# Designing a minibinder for an AraC family protein

The target is an AraC family helix-turn-helix regulatory protein from Collimonas pratensis.

Target sequence: MQRQLSESREIFSDLVNHARRDLAVRYMENPNFSLGRVAVLLGYSMPSSFTRWFKAEFGESPAIWRKAHMKQQHHNTAGSGGGLP

Starting binder: SEESELSEEEIKRIREKLLDILEKKAKKLRKAKKGKKKKSAKKIMEEFKKELIEFLKKNFPGVNLSEIDWDEVYEEFKELLEIVEKLEEEEEKN

Modelled complex:
Amino acid sequence: MQRQLSESREIFSDLVNHARRDLAVRYMENPNFSLGRVAVLLGYSMPSSFTRWFKAEFGESPAIWRKAHMKQQHHNTAGSGGGLP
Amino acid sequence: SEESELSEEEIKRIREKLLDILEKKAKKLRKAKKGKKKKSAKKIMEEFKKELIEFLKKNFPGVNLSEIDWDEVYEEFKELLEIVEKLEEEEEKN
């Protein structure tokens, strides 16, 4: 913050953040990864930093988001076999 | 300026290309690490930095390149590459 960020730097940082969102979803979709593990794999040394970031990006805490997503996934796969392609 | 402003669709396409680059480099890094060839991994990262800079210059031509600290930019994208590498490693353990 001591030096002014260029508009170009903000574009690159925004690109990085959106890609991180895509990767976060992929980790979160694997129920074998604890939330603490997901935070570490995404490069957060403190779980509170991951939680704050995730809330800002997805509107819910990681725990709530995962619980809602996993319930939806169970409902869909139990009725069709769509979990196998 | 207005000529440097990209559409949301173009930015989305650029993000998809970025992830493809990261996945390809992550695969090479995993192979080098399985062979325990640290010098090969270092060379792959040097190539990644060069390719990343060229990719960003090509896709954002209106960017003022003289004000960019490429080492700082590289470090942010390196973190993404490490995330992709770890994701692929964890998926392989299944």
């Amino acid at each position: 913050m001591q030096r002014q960020l260029s508009e170009s730097r903000e574009i690159f940082s925004d690109l990085v953040n959106h890609a991180r969102r895509d990767l976060a979803v992929r980790y979160m979709e694997n129920p074998n990864f604890s939330l603490g593990r997901v935070a570490v794999l995404l490069g957060y040394s403190m779980p509170s930093s991951f939680t704050r970031w995730f809330k800002a990006e997805f509107g819910e805490s990681p725990a709530i988001w995962r619980k809602a997503h996993m319930k939806q996934q169970h409902h869909n796969t139990a009725g069709s076999g769509g979990g196998l392609p | 300026s207005e000529e440097s402003e990209l559409s949301e669709e173009e930015i989305k396409r650029i993000r998809e290309k970025l992830l493809d680059i990261l996945e390809k480099k992550a695969k090479k890094l995993r192979k080098a690490k399985k062979g325990k060839k640290k010098k090969s991994a270092k060379k792959i990262m040097e190539e990644f930095k060069k390719e990343l800079i060229e990719f960003l210059k090509k896709n954002f031509p209106g960017v003022n390149l003289s004000e960019i600290d490429w080492d700082e930019v590289y470090e942010e994208f390196k973190e993404l590459l490490e995330i992709v590498e770890k994701l692929e490693e964890e998926e392989e353990k299944n």

All structures and binding effects described here are computed, not measured.

## The hydrophobic patch and helix 3

What happens with L56→I in the binder's helix 2 and L87→E in helix 3?

Result: Predicted binding is far weaker. I56 keeps leucine's contact with target F12. L87 lies against target R26 and Y27, while E87 stays beside Y27, hydrogen-bonds to it and forms a salt bridge with R26. Partly burying a charge may cost more than these bonds repay, though neither replacement is tested alone.

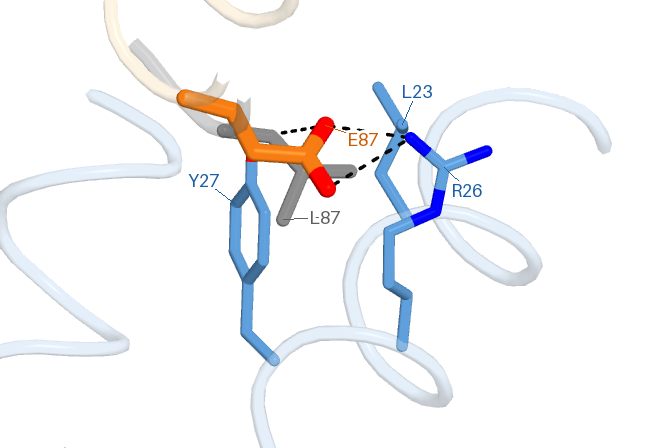
L87→E beside target L23, R26 and Y27, with the old side chain gray, the new one orange and target residues blue. In every panel, a dashed line is a polar contact in that particular model; the text counts only contacts that most of the models share.

How about L56→E, with N64→H in the following loop?

Result: This variant has weaker predicted binding. E56 still meets target F12, and H64, like the asparagine, only grazes target S8. Binder L65 gains F12, but I68 and W70 lose it, and F77 loses target L15. A carboxylate probably unsettles this hydrophobic cluster.

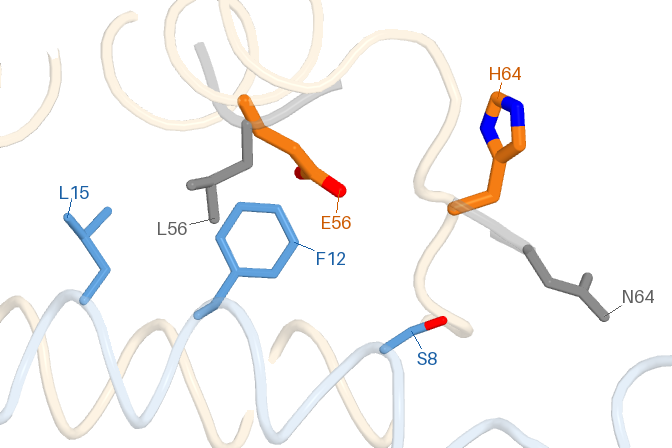
L56→E and N64→H with target S8, F12 and L15.

What if L56→Q accompanies E76→R in helix 3?

Result: Predicted binding is much weaker, and the variant cannot be placed reliably. Baseline E76 forms a salt bridge with target R9 and a hydrogen bond to target S13. Arginine could repel R9, while glutamine brings a polar group toward target F12.

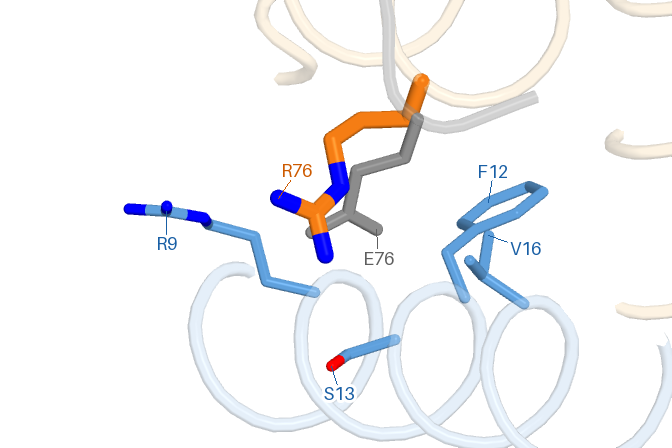
E76→R with target R9, F12, S13 and V16.

How do F77→H, E90→I and E91→Q, all in helix 3, fare?

Result: Predicted binding weakens sharply, leaving no trustworthy pose. Baseline F77 covers target F12, L15 and V16, a greasy surface that probably suits histidine poorly. Isoleucine also cannot keep E90's salt bridge with target R37, while E91 has no steady contact to lose.

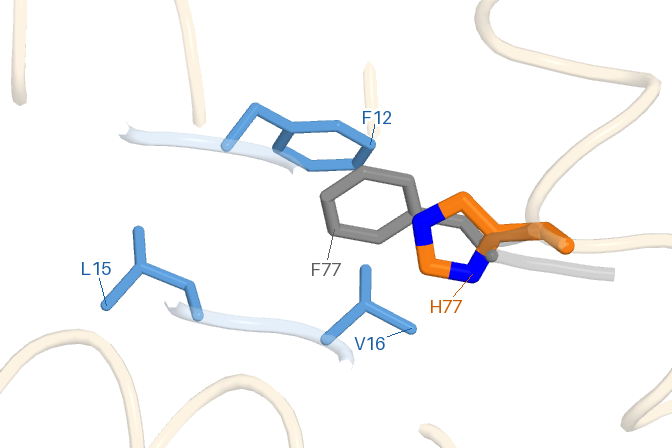
F77→H with target F12, L15 and V16.

What follows from F60→A in the loop and E72→D in helix 3?

Result: Predicted binding is about the same, so the starting design remains the baseline. F60 reaches target I11, F12 and L15, whereas alanine reaches only F12. D72 preserves the salt bridge with target R9, and binder R15 gains target A19. The large ring appears dispensable in this combination.

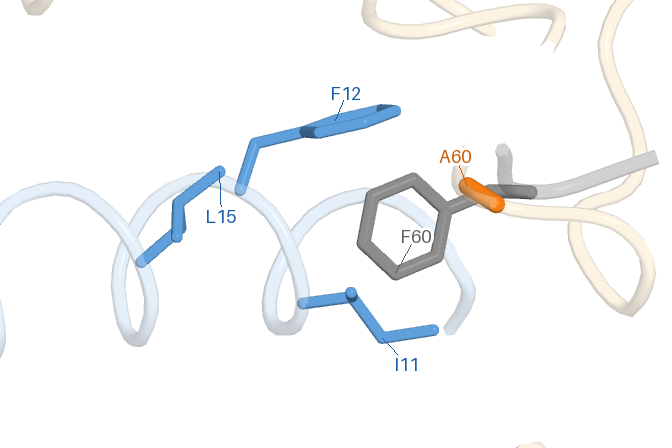
F60→A with target I11, F12 and L15.

## Helix 1, the loop and the end of helix 3

What about S1→D at the binder's N-terminus and L19→F in helix 1?

Result: Predicted binding is stronger, and both replacements enter the baseline. Leucine only brushes target A19 and D22, but phenylalanine rests against both and extends to L23 and R26. Binder R15 loses target L15. Since position 1 makes no steady contact either way, the ring filling spare room is the likelier cause.

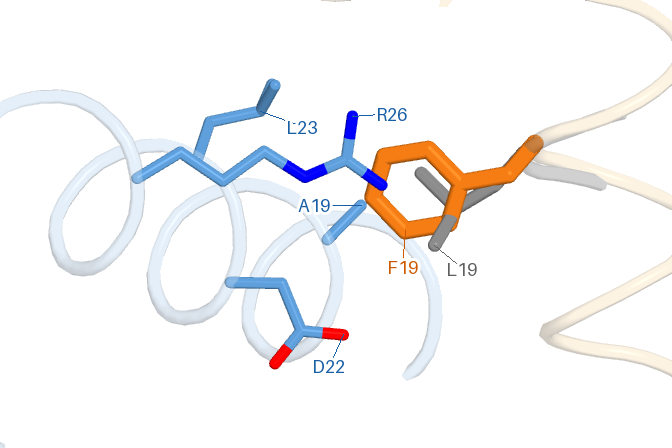
L19→F with target A19, D22, L23 and R26.

On this baseline, what do R15→L in helix 1 and L87→E do?

Result: They give far weaker predicted binding and no dependable pose. Leucine cannot make binder R15's hydrogen bond to target H18, and glutamate again replaces a nonpolar side chain beside target Y27. Either could contribute.

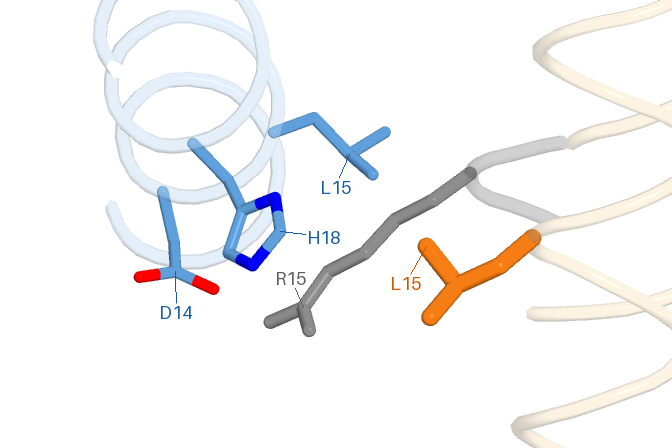
R15→L, overlaid on the earlier design's pose, with target D14, L15 and H18.

And if L87→E is paired with the loop replacement E67→M?

Result: Predicted binding is again far weaker. Baseline E67 touches target L5, but the variant's placement is too uncertain to give new contacts. Sharp declines with different accompanying replacements suggest that E87 itself is a poor fit beside target Y27.

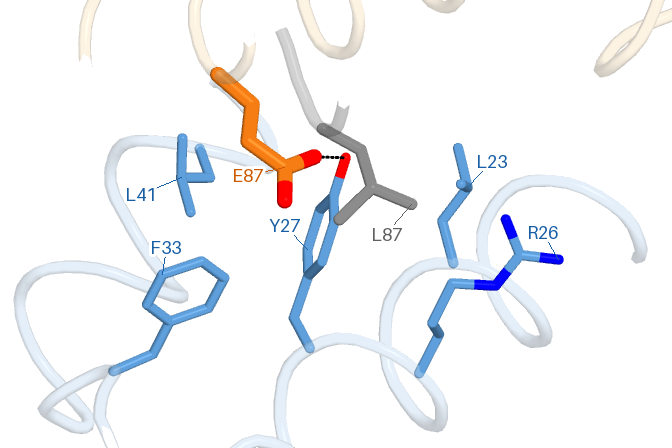
L87→E with target L23, R26, Y27, F33 and L41.

What comes of I68→T in the loop, with E90→A and E91→L near the end of helix 3?

Result: Stronger predicted binding makes this variant the baseline. T68 trades contact with target F12 for a hydrogen bond to S8. Binder L65 takes up F12, and V63 shifts from F12 to I11. A90 keeps target F33 but gives up L41 and the R37 salt bridge, while L91 skims target N30 and F33. Less charge near F33 may help, as may the new hydrogen bond.

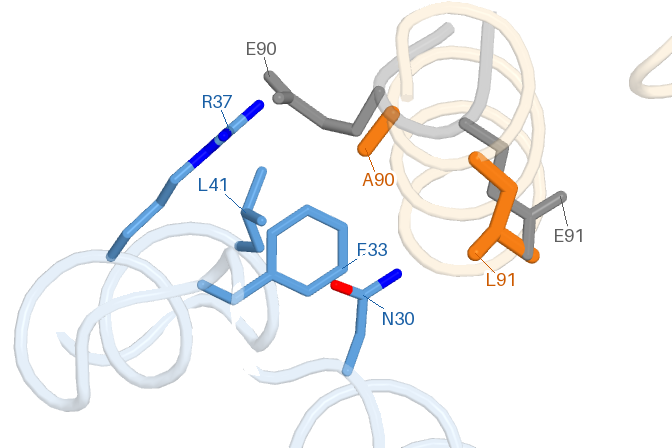
E90→A and E91→L with target N30, F33, R37 and L41.

## Around target Y27 and L42

How does the binder respond to E2→K near its N-terminus and I83→M in helix 3?

Result: Predicted binding is weaker. Position 2 has no steady contact before or after. I83 nestles against target L23, Y27 and L42. Methionine keeps L42 and the backbone hydrogen bond to Y27, but exchanges the other packing for target R20, whose salt bridge with binder E79 disappears. Isoleucine's shape may fit better.

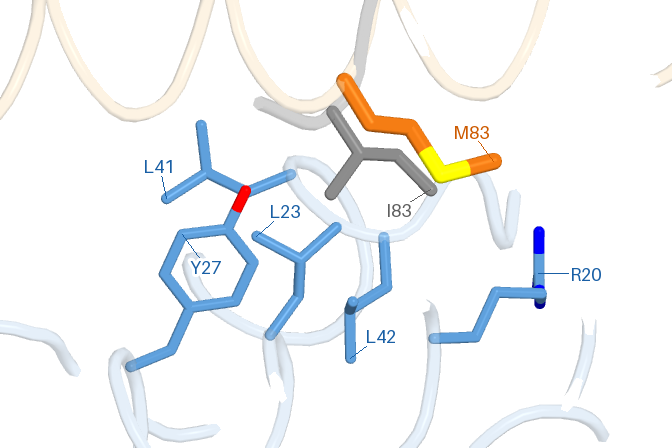
I83→M with target R20, L23, Y27, L41 and L42.

What about L65→H in the loop, with I83→L and K86→R in helix 3?

Result: The prediction is for weaker binding. H65 loses target F12, though binder V63 regains it. L83 packs against target R20 in place of Y27, and binder L80 loses target V16. R86 adds a hydrogen bond to target L41's backbone, and binder R15 pairs with target D22. Lost nonpolar packing may outweigh these gains.

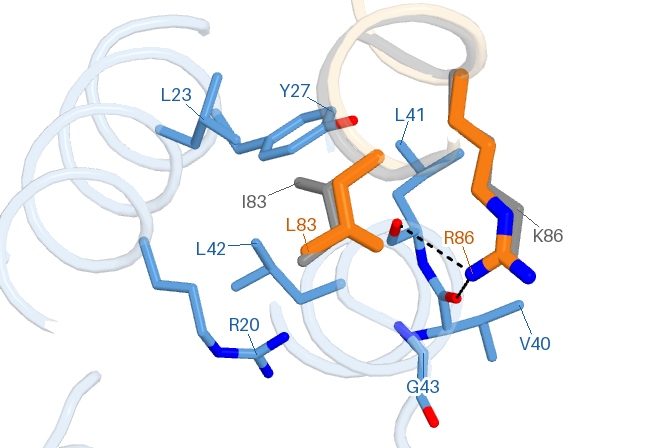
I83→L and K86→R with target R20, L23, Y27, V40, L41, L42 and G43.

What do I83→Y and L87→M do together?

Result: Predicted binding is essentially unchanged, and the baseline stays. Y83 leaves target L23 and Y27, keeping L42 and adding G43. M87 retains leucine's contacts and adds L23, perhaps compensating. Binder E79 and L80 both lose target R20.

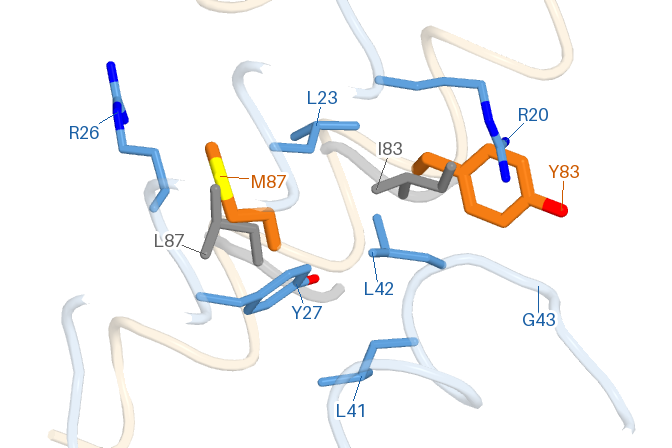
I83→Y and L87→M with target R20, L23, R26, Y27, L41, L42 and G43.

Suppose helix 3 takes E72→R and L87→F instead?

Result: Predicted binding weakens. R72 turns a salt bridge with target R9 into a close meeting of positive charges. F87 touches target Y27 and F33 but loses R26 and the backbone hydrogen bond to Y27. Either could explain the decline, which comes despite a salt bridge between binder R15 and target D22.

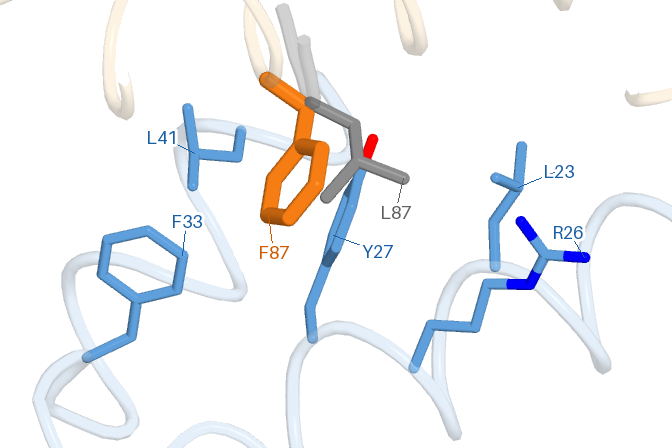
L87→F with target L23, R26, Y27, F33 and L41.

## Charged side chains and the flanking contacts

What is the effect of R15→K in helix 1 and E79→P in helix 3?

Result: Predicted binding holds about level, and neither replacement is kept. K15 stays against target H18 and adds a salt bridge with D22. P79 gives up the salt bridge with target R20, hardly reaching it. The two may offset each other, even though proline usually strains a helix.

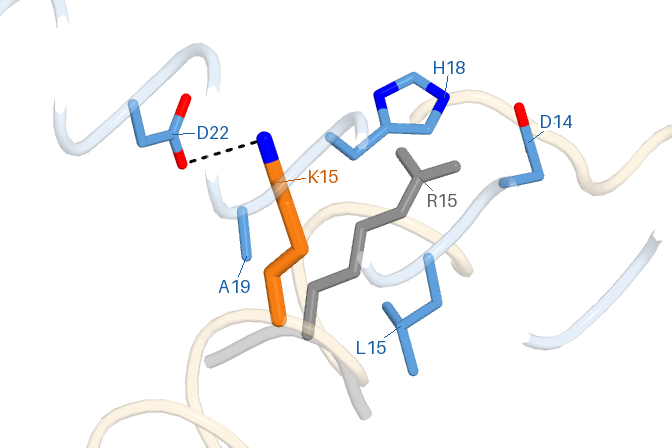
R15→K with target D14, L15, H18, A19 and D22.

How do the loop replacements F60→I and E67→K fare?

Result: Binding is predicted to be weaker. Position 67 has no steady contact in either design. I60 keeps target I11 and F12 but loses L15, while binder V63 loses target S8 and I11, and L65 loses F12. Since alanine at 60 was tolerated earlier, a shifted loop is a likelier explanation than ring loss alone.

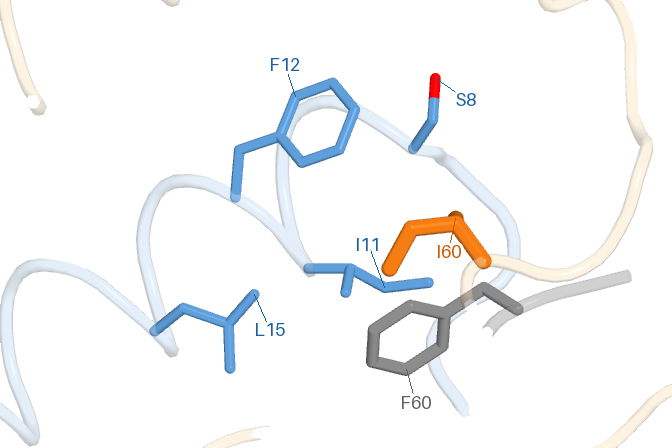
F60→I with target S8, I11, F12 and L15.

What happens with K33→R in helix 1 and K86→R in helix 3?

Result: Predicted binding is stronger, and the baseline takes both. Binder position 33 makes no steady contact either way. R86 keeps lysine's contact with target L41 and adds a hydrogen bond to its backbone, the probable benefit. That bond also appeared in the weaker variant with H65 and L83, where those replacements may have masked it.

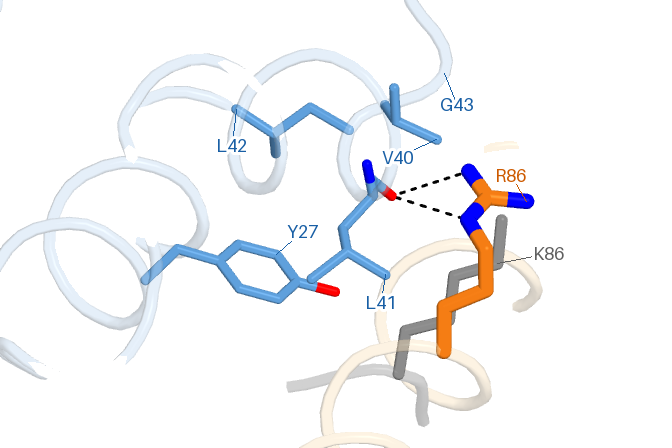
K86→R with target Y27, V40, L41, L42 and G43.

What about E2→K and L6→F near the N-terminus, together with I83→M?

Result: Predicted binding is far weaker. Positions 2 and 6 make no steady contacts. M83 keeps target L23 and gains R20, but no longer packs against Y27 or L42. Binder L87 loses its backbone hydrogen bond to Y27, and R15 swaps its hydrogen bond to target H18 for contact with L15 and a salt bridge with D22. Methionine again seems to fit poorly, though both variants carrying it also carry K2.

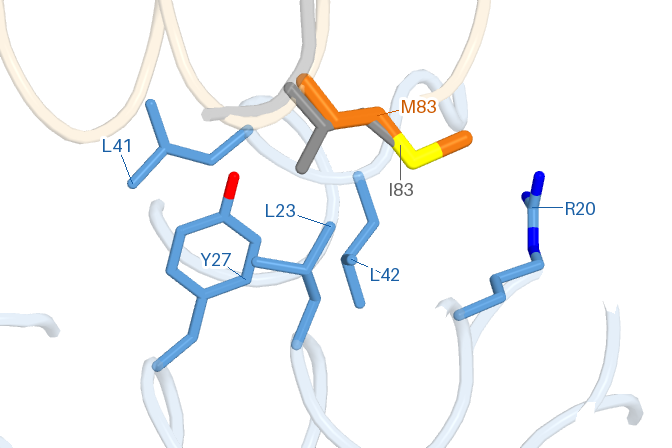
I83→M with target R20, L23, Y27, L41 and L42.

## What this target wants

The best design carries S1→D, L19→F, K33→R, I68→T, K86→R, E90→A and E91→L. Its modelled interface is confident, and its predicted binding is far stronger than the starting design's.

Final binder: DEESELSEEEIKRIREKLFDILEKKAKKLRKARKGKKKKSAKKIMEEFKKELIEFLKKNFPGVNLSETDWDEVYEEFKELLEIVERLEEALEKN

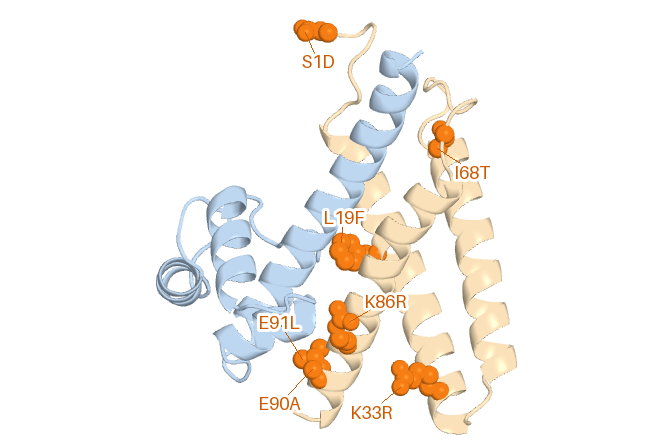
The final complex, with the target pale blue, the binder pale orange and side chains that differ from the start as orange spheres.

The predictions favor nonpolar cover over target F12, L15 and V16, with binder L56, L65 and F77 among the residues supplying it. Around target L23, R26 and Y27, they favor an aromatic ring at binder 19, isoleucine at 83 and leucine at 87, although Y83 with M87 is tolerated. Nonpolar A90 and L91 appear to suit target F33.

Polar groups are favored where they find a partner: an acid at binder 72 for target R9, E76 for S13, T68 for S8, R86 for the L41 backbone, and a basic residue at binder 15 near H18 and D22.

With the caveat that replacements always come in groups, the predictions argue against glutamate at binder 87, polar residues at 56, 65 or 77, methionine at 83, and positive charge facing target R9. A new salt bridge does not by itself ensure stronger predicted binding, especially when nonpolar packing is disturbed.